# Editing a nanobody against a KTSC domain-containing protein

The site on this KTSC domain-containing protein from Bacillota poses a problem of mixed chemistry. Hydrophobic side chains on helix, strand and loop lie among hydroxyls and charges, so a binder has to cover the former without leaving the latter short of water or polar partners.

Target sequence: MNIVHLEPEEFVNQAFKTSSKITSRIYIVDGKAAVMVYLCQDKNNLYYMDRAQTTKEKQYEIDHMDFYELHAQLYRKIALDQKMREHIN

Starting nanobody (VHH): QVQLVETGGGLVQAGGSLRLSCAASGNISRIEIMGWFRQAPGKQRELVAAIFSSGLTLYADSVKGRFTISRDNTKGSVYLQMNSLKPEDTAVYYCAALAPVNEPLFRDYWGRGTQVTVSS

Structure prediction before any mutation:
Amino acid sequence: MNIVHLEPEEFVNQAFKTSSKITSRIYIVDGKAAVMVYLCQDKNNLYYMDRAQTTKEKQYEIDHMDFYELHAQLYRKIALDQKMREHIN
Amino acid sequence: QVQLVETGGGLVQAGGSLRLSCAASGNISRIEIMGWFRQAPGKQRELVAAIFSSGLTLYADSVKGRFTISRDNTKGSVYLQMNSLKPEDTAVYYCAALAPVNEPLFRDYWGRGTQVTVSS
Repeated sequence: MNIVHLEPEEFVNQAFKTSSKITSRIYIVDGKAAVMVYLCQDKNNLYYMDRAQTTKEKQYEIDHMDFYELHAQLYRKIALDQKMREHIN
Repeated sequence: QVQLVETGGGLVQAGGSLRLSCAASGNISRIEIMGWFRQAPGKQRELVAAIFSSGLTLYADSVKGRFTISRDNTKGSVYLQMNSLKPEDTAVYYCAALAPVNEPLFRDYWGRGTQVTVSS
């Protein structure tokens, strides 16, 4: 299953298009920043968007993090969770 | 089933304000997202604003700072306060909701739309 990052507007459009359940997870990035991740899926793809679940100070830290490093970490965490769900089932 | 009915559309001068309301009825207990989309003639329908059951709000870039989405949790009603209206905001505005039918099955629900016309 492919993991696809969407910007918030794209994610909402996708969720309506697929009419799928929305779930959320919280990941700790760089040991200190909590990132809320919303997920929805179709047959082939797991779509996510991210929102910092933090105070103004921690949102500032997320906003200044390198985009590719942030999403590389989120991708690995989401992929691991998805792999574990498949093994349990 | 969920039924959605929009009210509050109309004609307004540029710089003016309107407040759209969306009343939801039927099996509304577990709506995950409610939101507003709009469609101008000859254009694709676009997201304007959304509110999640968690309270998270999202806005299209073109309306940030001018529009505010809100929800009355007790009534299941959703509102769009539109300030500083521009002619390019002219469109039919649709209320939409994403809710379970039978979990894990979900469905999108749409109102019939309300016309908003902003004159220069």

Numbering runs sequentially along each chain and follows no antibody scheme. All structures and binding effects here are computed rather than measured. Each candidate is built on the running best, initially the starting nanobody, and compared with it.

## 1. I33F/F106Y

As long as I33F/F106Y is included, the binder is predicted to fall far short of the running best. Binder Ile33 in CDR1 rests against target Phe16 and Ile22, and Phe106 in CDR3 against target Ser20 and Lys21. The candidate cannot be placed reliably, so its contacts are unknown. A ring at position 33 may crowd the interface, but the added hydroxyl could also matter. Neither edit is kept.

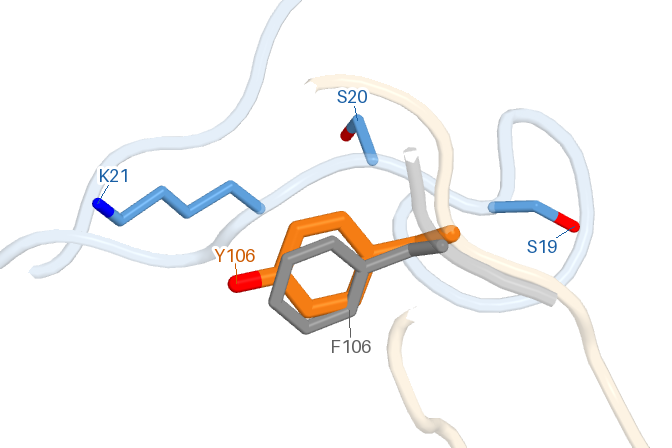
F106Y overlaid on the earlier pose, with the old side chain gray, the new one orange and target Ser19, Ser20 and Lys21 blue. Only one of the repeated predictions is pictured each time, with dashes for its possible hydrogen bonds; the text goes by what most predictions agree on, which may be fewer bonds.

## 2. L56F/L98F

If L56F/L98F goes ahead, the running best is expected to remain much the better binder. Leu56 in CDR2 meets target Tyr38 and Arg51, while Leu98 in CDR3 nestles among target Ala15, Phe16, Ser19 and Ile22. No dependable complex emerges with the phenylalanines, and both are dropped. Hydrophobicity is conserved, which suggests a problem of size or shape.

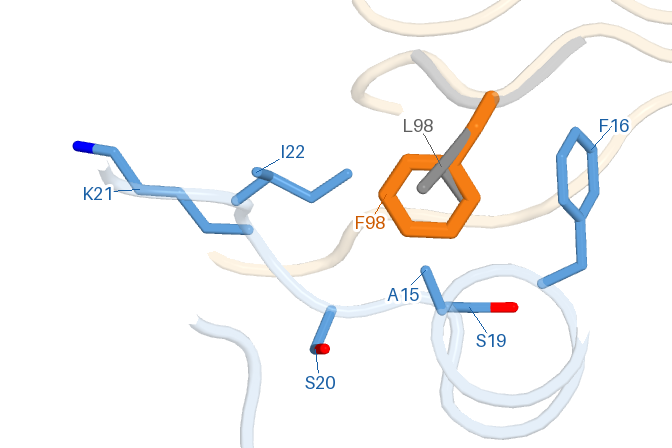
L98F overlaid on the earlier pose near target Ala15, Phe16, Ser19 and Ile22.

## 3. I33Y/A96W

The I33Y/A96W variant is predicted to bind far less tightly than the running best. Binder Ile33 and Ala96, in CDR3, both touch target Phe16. Two large aromatics plausibly leave that ring too little room, although the candidate's geometry is too uncertain to confirm this. The pair is discarded.

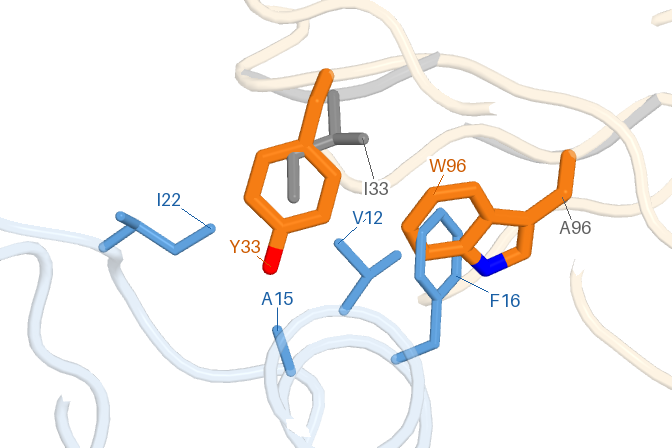
I33Y/A96W overlaid on the earlier pose near target Val12, Ala15, Phe16 and Ile22.

## 4. A50Y/L58P

Once A50Y/L58P is in the sequence, computed affinity is much lower. In CDR2, Ala50 contacts target Val12, and Leu58 contacts target Pro8 and Met49. Their replacements yield no trustworthy arrangement and are rejected. Tyrosine may overfill the alanine's space, or proline, lacking a backbone NH, may disturb the local fold.

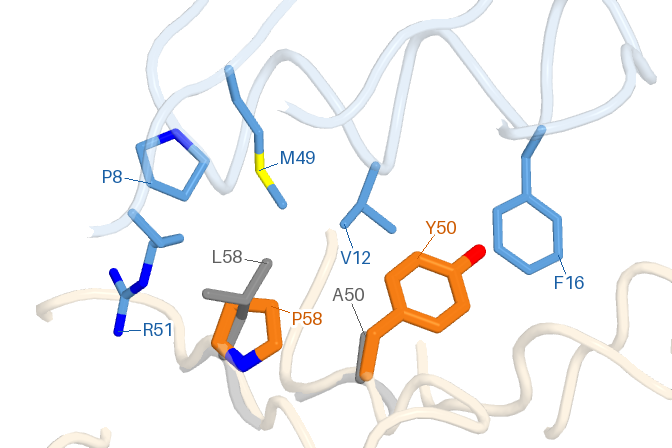
A50Y/L58P overlaid on the earlier pose near target Pro8, Val12 and Met49.

## 5. A96L/D108S

The A96L/D108S variant's predicted binding parallels that of the running best. Binder Leu96 touches target Phe16, as alanine does. In CDR3, Ser108 preserves the aspartate's hydrogen bond to target Ser19 and exchanges packing against Phe16 for a hydrogen bond to its backbone. Retaining the same partners may explain the even result. The running best stands.

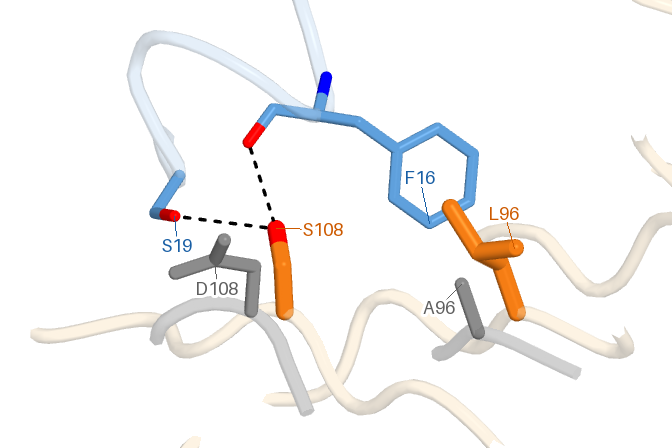
A96L/D108S beside target Phe16 and Ser19.

## 6. S54D/L56Y

When S54D/L56Y is modeled, the complex is stabilized. Asp54 in CDR2 keeps the serine's hydrogen bond to target Tyr38, also packs against that residue, and forms a salt bridge with target Arg51. Binder Tyr56 retains the leucine's partners and adds target Met49. Binder Phe52 and Leu58 give up Met49, and Leu58 gains target Val12. Charge pairing and broader aromatic coverage probably help, in unknown proportions. Both edits are carried forward.

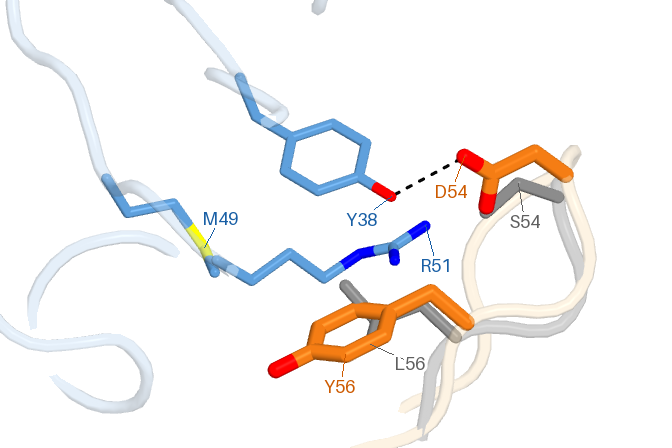
S54D/L56Y beside target Tyr38, Met49 and Arg51.

## 7. I33F/A96M

With I33F/A96M included, the binder is expected to underperform the running best by a wide margin. Binder Ile33 here touches target Val12, Phe16 and Ile22, and binder Ala96 touches Phe16. The new contacts are unresolved. Since position 96 accepts leucine in candidate 5, suspicion leans toward the aromatic at 33, without clearing methionine. Neither is retained.

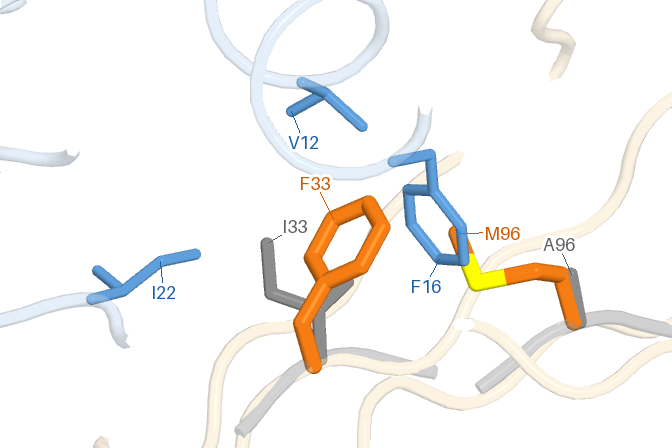
I33F/A96M overlaid on the earlier pose near target Val12, Phe16 and Ile22.

## 8. L98I/D108V

If L98I/D108V is made, the running best remains by far the stronger predicted binder. Binder Ile98 keeps target Phe16 and Ile22 but misses Ala15 and Ser19. Binder Val108 touches Phe16 and Ser19, yet its side chain cannot hydrogen-bond. The nanobody shifts: its Glu32 gains packing and a hydrogen bond with target Tyr38, and its Phe52 regains target Met49, but its Ile33 leaves target Phe16 and Ile22, and framework Leu47 leaves target Glu9. The losses apparently outweigh the gains, and the edits are dropped.

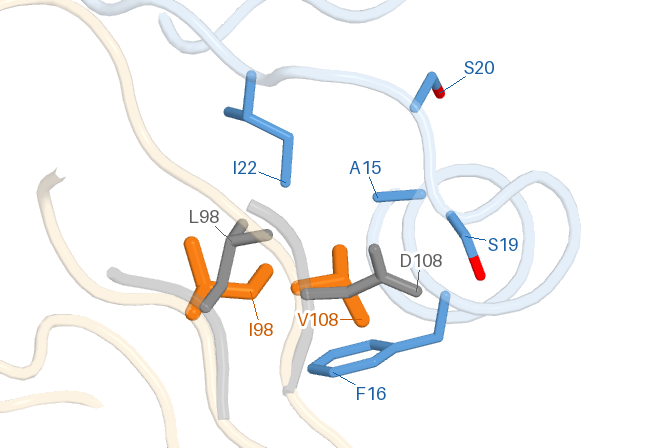
L98I/D108V near target Ala15, Phe16, Ser19 and Ile22, with the old binder overlaid on the new pose.

## 9. E32D/L58Y

The E32D/L58Y variant is predicted to bind more tightly than the running best. Glu32 in CDR1 only grazes target Ile22, whereas the shorter Asp32 packs against it and hydrogen-bonds to its backbone. Binder Tyr58 keeps the leucine's contact with target Pro8 and trades Val12 for Glu9. Either the new hydrogen bond or the fit of a polar aromatic along the helix could account for the gain. Both edits join the running best.

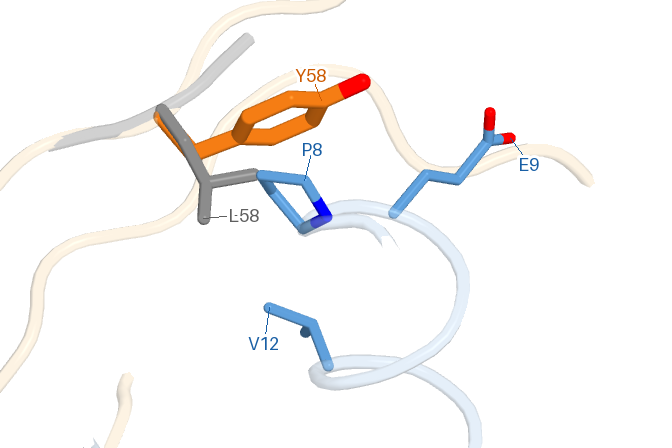
L58Y beside target Pro8, Glu9 and Val12.

## 10. F52W/L98T

Once F52W/L98T is present, predicted affinity falls sharply. Phe52 in CDR2 spans target Phe11, Val12, Tyr38 and Met49; tryptophan, though larger, loses Phe11. Binder Thr98 holds target Ala15 and Phe16 but relinquishes Ser19 and Ile22. Binder Phe106 also leaves target Ser20 and Lys21, although binder Val101 picks up Lys21. A looser hold on the target loop seems to contribute. The candidate is set aside.

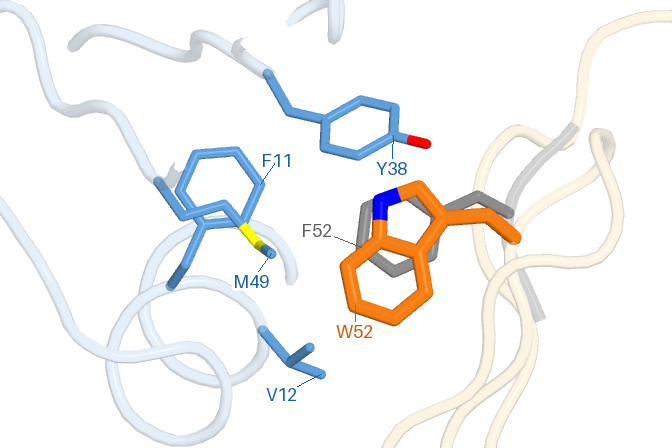
F52W beside target Phe11, Val12, Tyr38 and Met49.

## 11. Y56S/L98A

The Y56S/L98A variant's computed binding is far weaker than that of the running best. Binder Tyr56 covers target Tyr38, Met49 and Arg51, and binder Leu98 bridges the target's helix and loop. Shortening both presumably removes too much packing surface, though no reliable structure shows what remains. Both original residues stay.

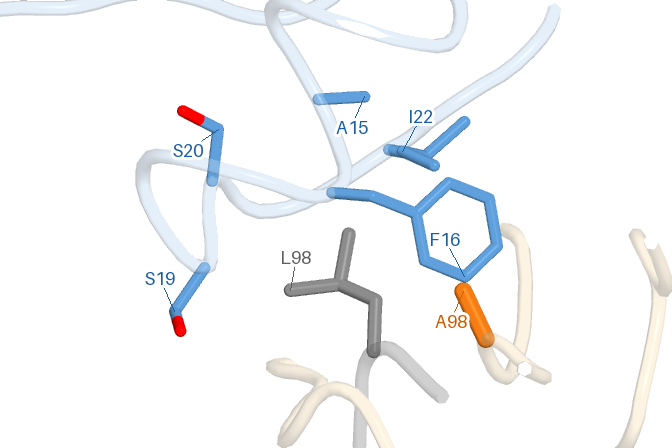
L98A beside target Ala15, Phe16, Ser19 and Ile22.

## 12. A97I/F106W

When A97I/F106W is modeled, the stability of the complex is essentially unaffected. Position 97 in CDR3 merely brushes target Phe16 as either residue, and binder Trp106 lies against target Ser20 and Lys21, as phenylalanine does. The added bulk finds no new partner and is not carried forward.

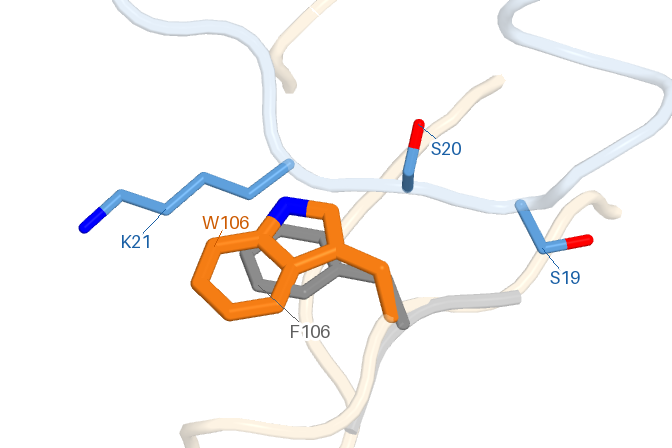
F106W beside target Ser19, Ser20 and Lys21.

## 13. A99G/P100E

As long as A99G/P100E is included, the binder is predicted to outbind the running best. Neither CDR3 position contacts the target consistently, before or after, so direct contacts do not explain the result. Binder Phe106 does gain target Ser19, perhaps because adding glycine and removing proline let CDR3 settle differently. Both edits are adopted.

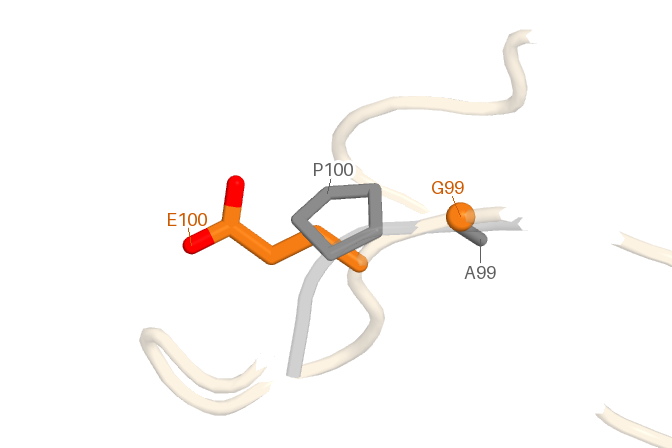
A99G/P100E, with no target residue near enough to be drawn.

## 14. D32P/I33R

If D32P/I33R goes ahead, the running best is expected to be much the better binder. Binder Asp32 hydrogen-bonds to the backbone of target Ile22, and binder Ile33 lies against Ile22 and Phe16. The candidate has no credible placement and is rejected. Proline's side chain cannot supply that bond, and arginine would bring charge into a hydrophobic patch; either could be costly.

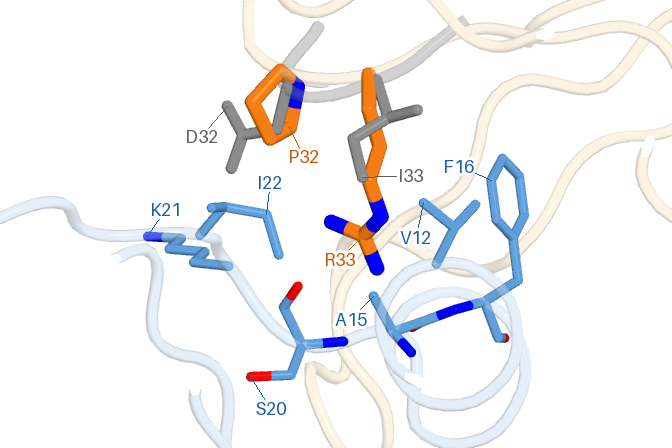
D32P/I33R overlaid on the earlier pose near target Phe16, Lys21 and Ile22.

## 15. F52I/R107I

The F52I/R107I variant is computed to bind far less tightly than the running best, and its orientation is uncertain. Binder Phe52 links the target's helix to its strand residues, whereas Arg107 in CDR3 scarcely reaches target Ser19. Loss of the well-fitted phenyl ring is thus the likelier cause, though the edits are not tested separately. Neither is kept.

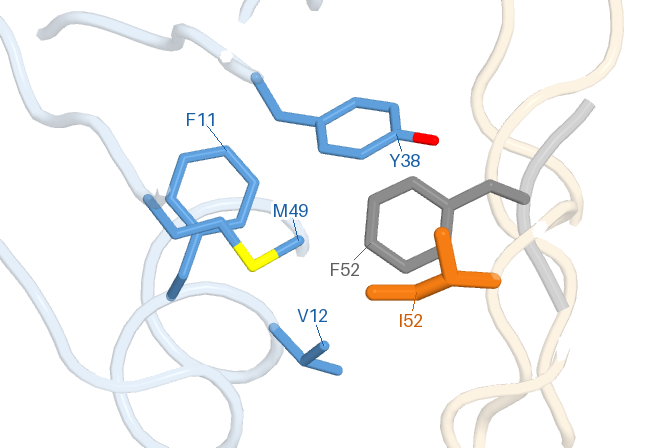
F52I beside target Phe11, Val12, Tyr38 and Met49.

## 16. F106Y/D108E

Once F106Y/D108E is in the sequence, predicted affinity is about unchanged. Binder Tyr106 keeps target Ser19, Ser20 and Lys21 and adds a hydrogen bond to the Ser20 backbone. Binder Glu108 reproduces the aspartate's contacts. Losses elsewhere may offset the new bond: binder Arg30 no longer packs against target Lys21, nor binder Trp110 against target Phe16. The running best stands.

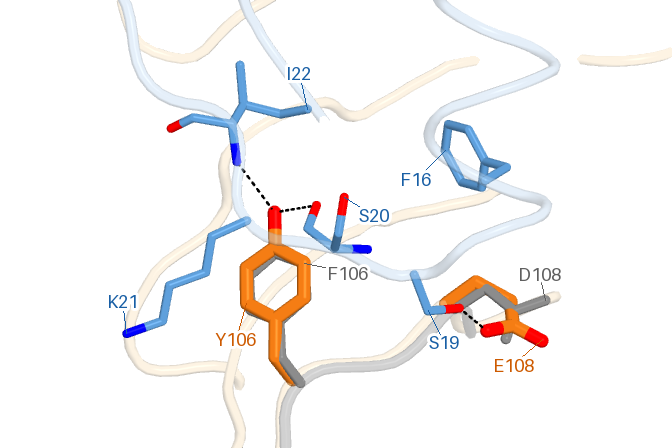
F106Y/D108E beside target Phe16, Ser19, Ser20 and Lys21.

## 17. D32P/F106Y

The D32P/F106Y variant's predicted binding falls far below that of the running best. Binder Pro32 touches target Ile22 but lacks the aspartate's hydrogen bond. Binder Tyr106 keeps target Ser20 and Lys21 but loses Ser19. Binder Arg30 parts from Lys21, ending both packing and a close approach of like charges. Because F106Y is tolerated in candidate 16, albeit alongside D108E, proline is the more probable cause. Both edits are dropped.

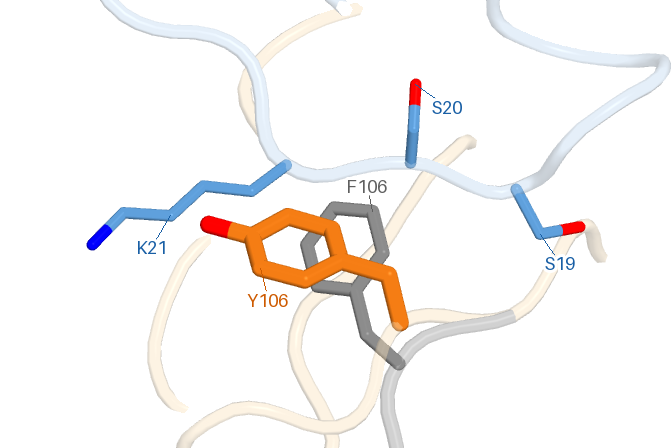
F106Y beside target Ser19, Ser20 and Lys21.

## The resulting design and what the target favors

The overall best is candidate 13, which carries E32D/S54D/L56Y/L58Y/A99G/P100E. It is predicted to bind far better than the starting nanobody, and its interface is modeled with confidence.

Final sequence: QVQLVETGGGLVQAGGSLRLSCAASGNISRIDIMGWFRQAPGKQRELVAAIFSDGYTYYADSVKGRFTISRDNTKGSVYLQMNSLKPEDTAVYYCAALGEVNEPLFRDYWGRGTQVTVSS

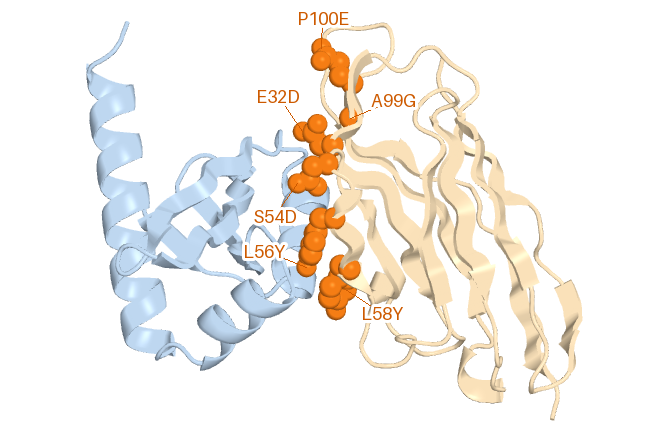
The whole final complex, with the target pale blue, the binder pale orange and side chains that differ from the start as orange spheres.

The predictions favor a closely fitted hydrophobic center. Binder Ile33, Phe37, Ala96, Leu98 and Trp110 surround target Phe16, while binder Leu47, Ala50 and Phe52 cover target Val12. Isoleucine at 33, phenylalanine at 52 and leucine at 98 appear best preserved: every candidate altering one fares far worse, although always with a second edit present.

Around this center, the predictions favor matched polar groups and aromatic surfaces. Binder Asp54 pairs with target Tyr38 and Arg51, and binder Asp32 with the backbone of target Ile22. Tyrosines at binder positions 56 and 58 cover the target's strand residues and helix, respectively. Binder position 108 seems to need a hydrogen-bonding partner for target Ser19, whether aspartate, serine or glutamate, and position 106 accepts phenylalanine, tyrosine or tryptophan. The CDR3 pair Gly99 and Glu100 is favored, apparently indirectly.

The same predictions argue against aromatics or arginine at binder position 33, proline at 32, and resizing or reshaping the central side chains, even when the replacement is equally hydrophobic.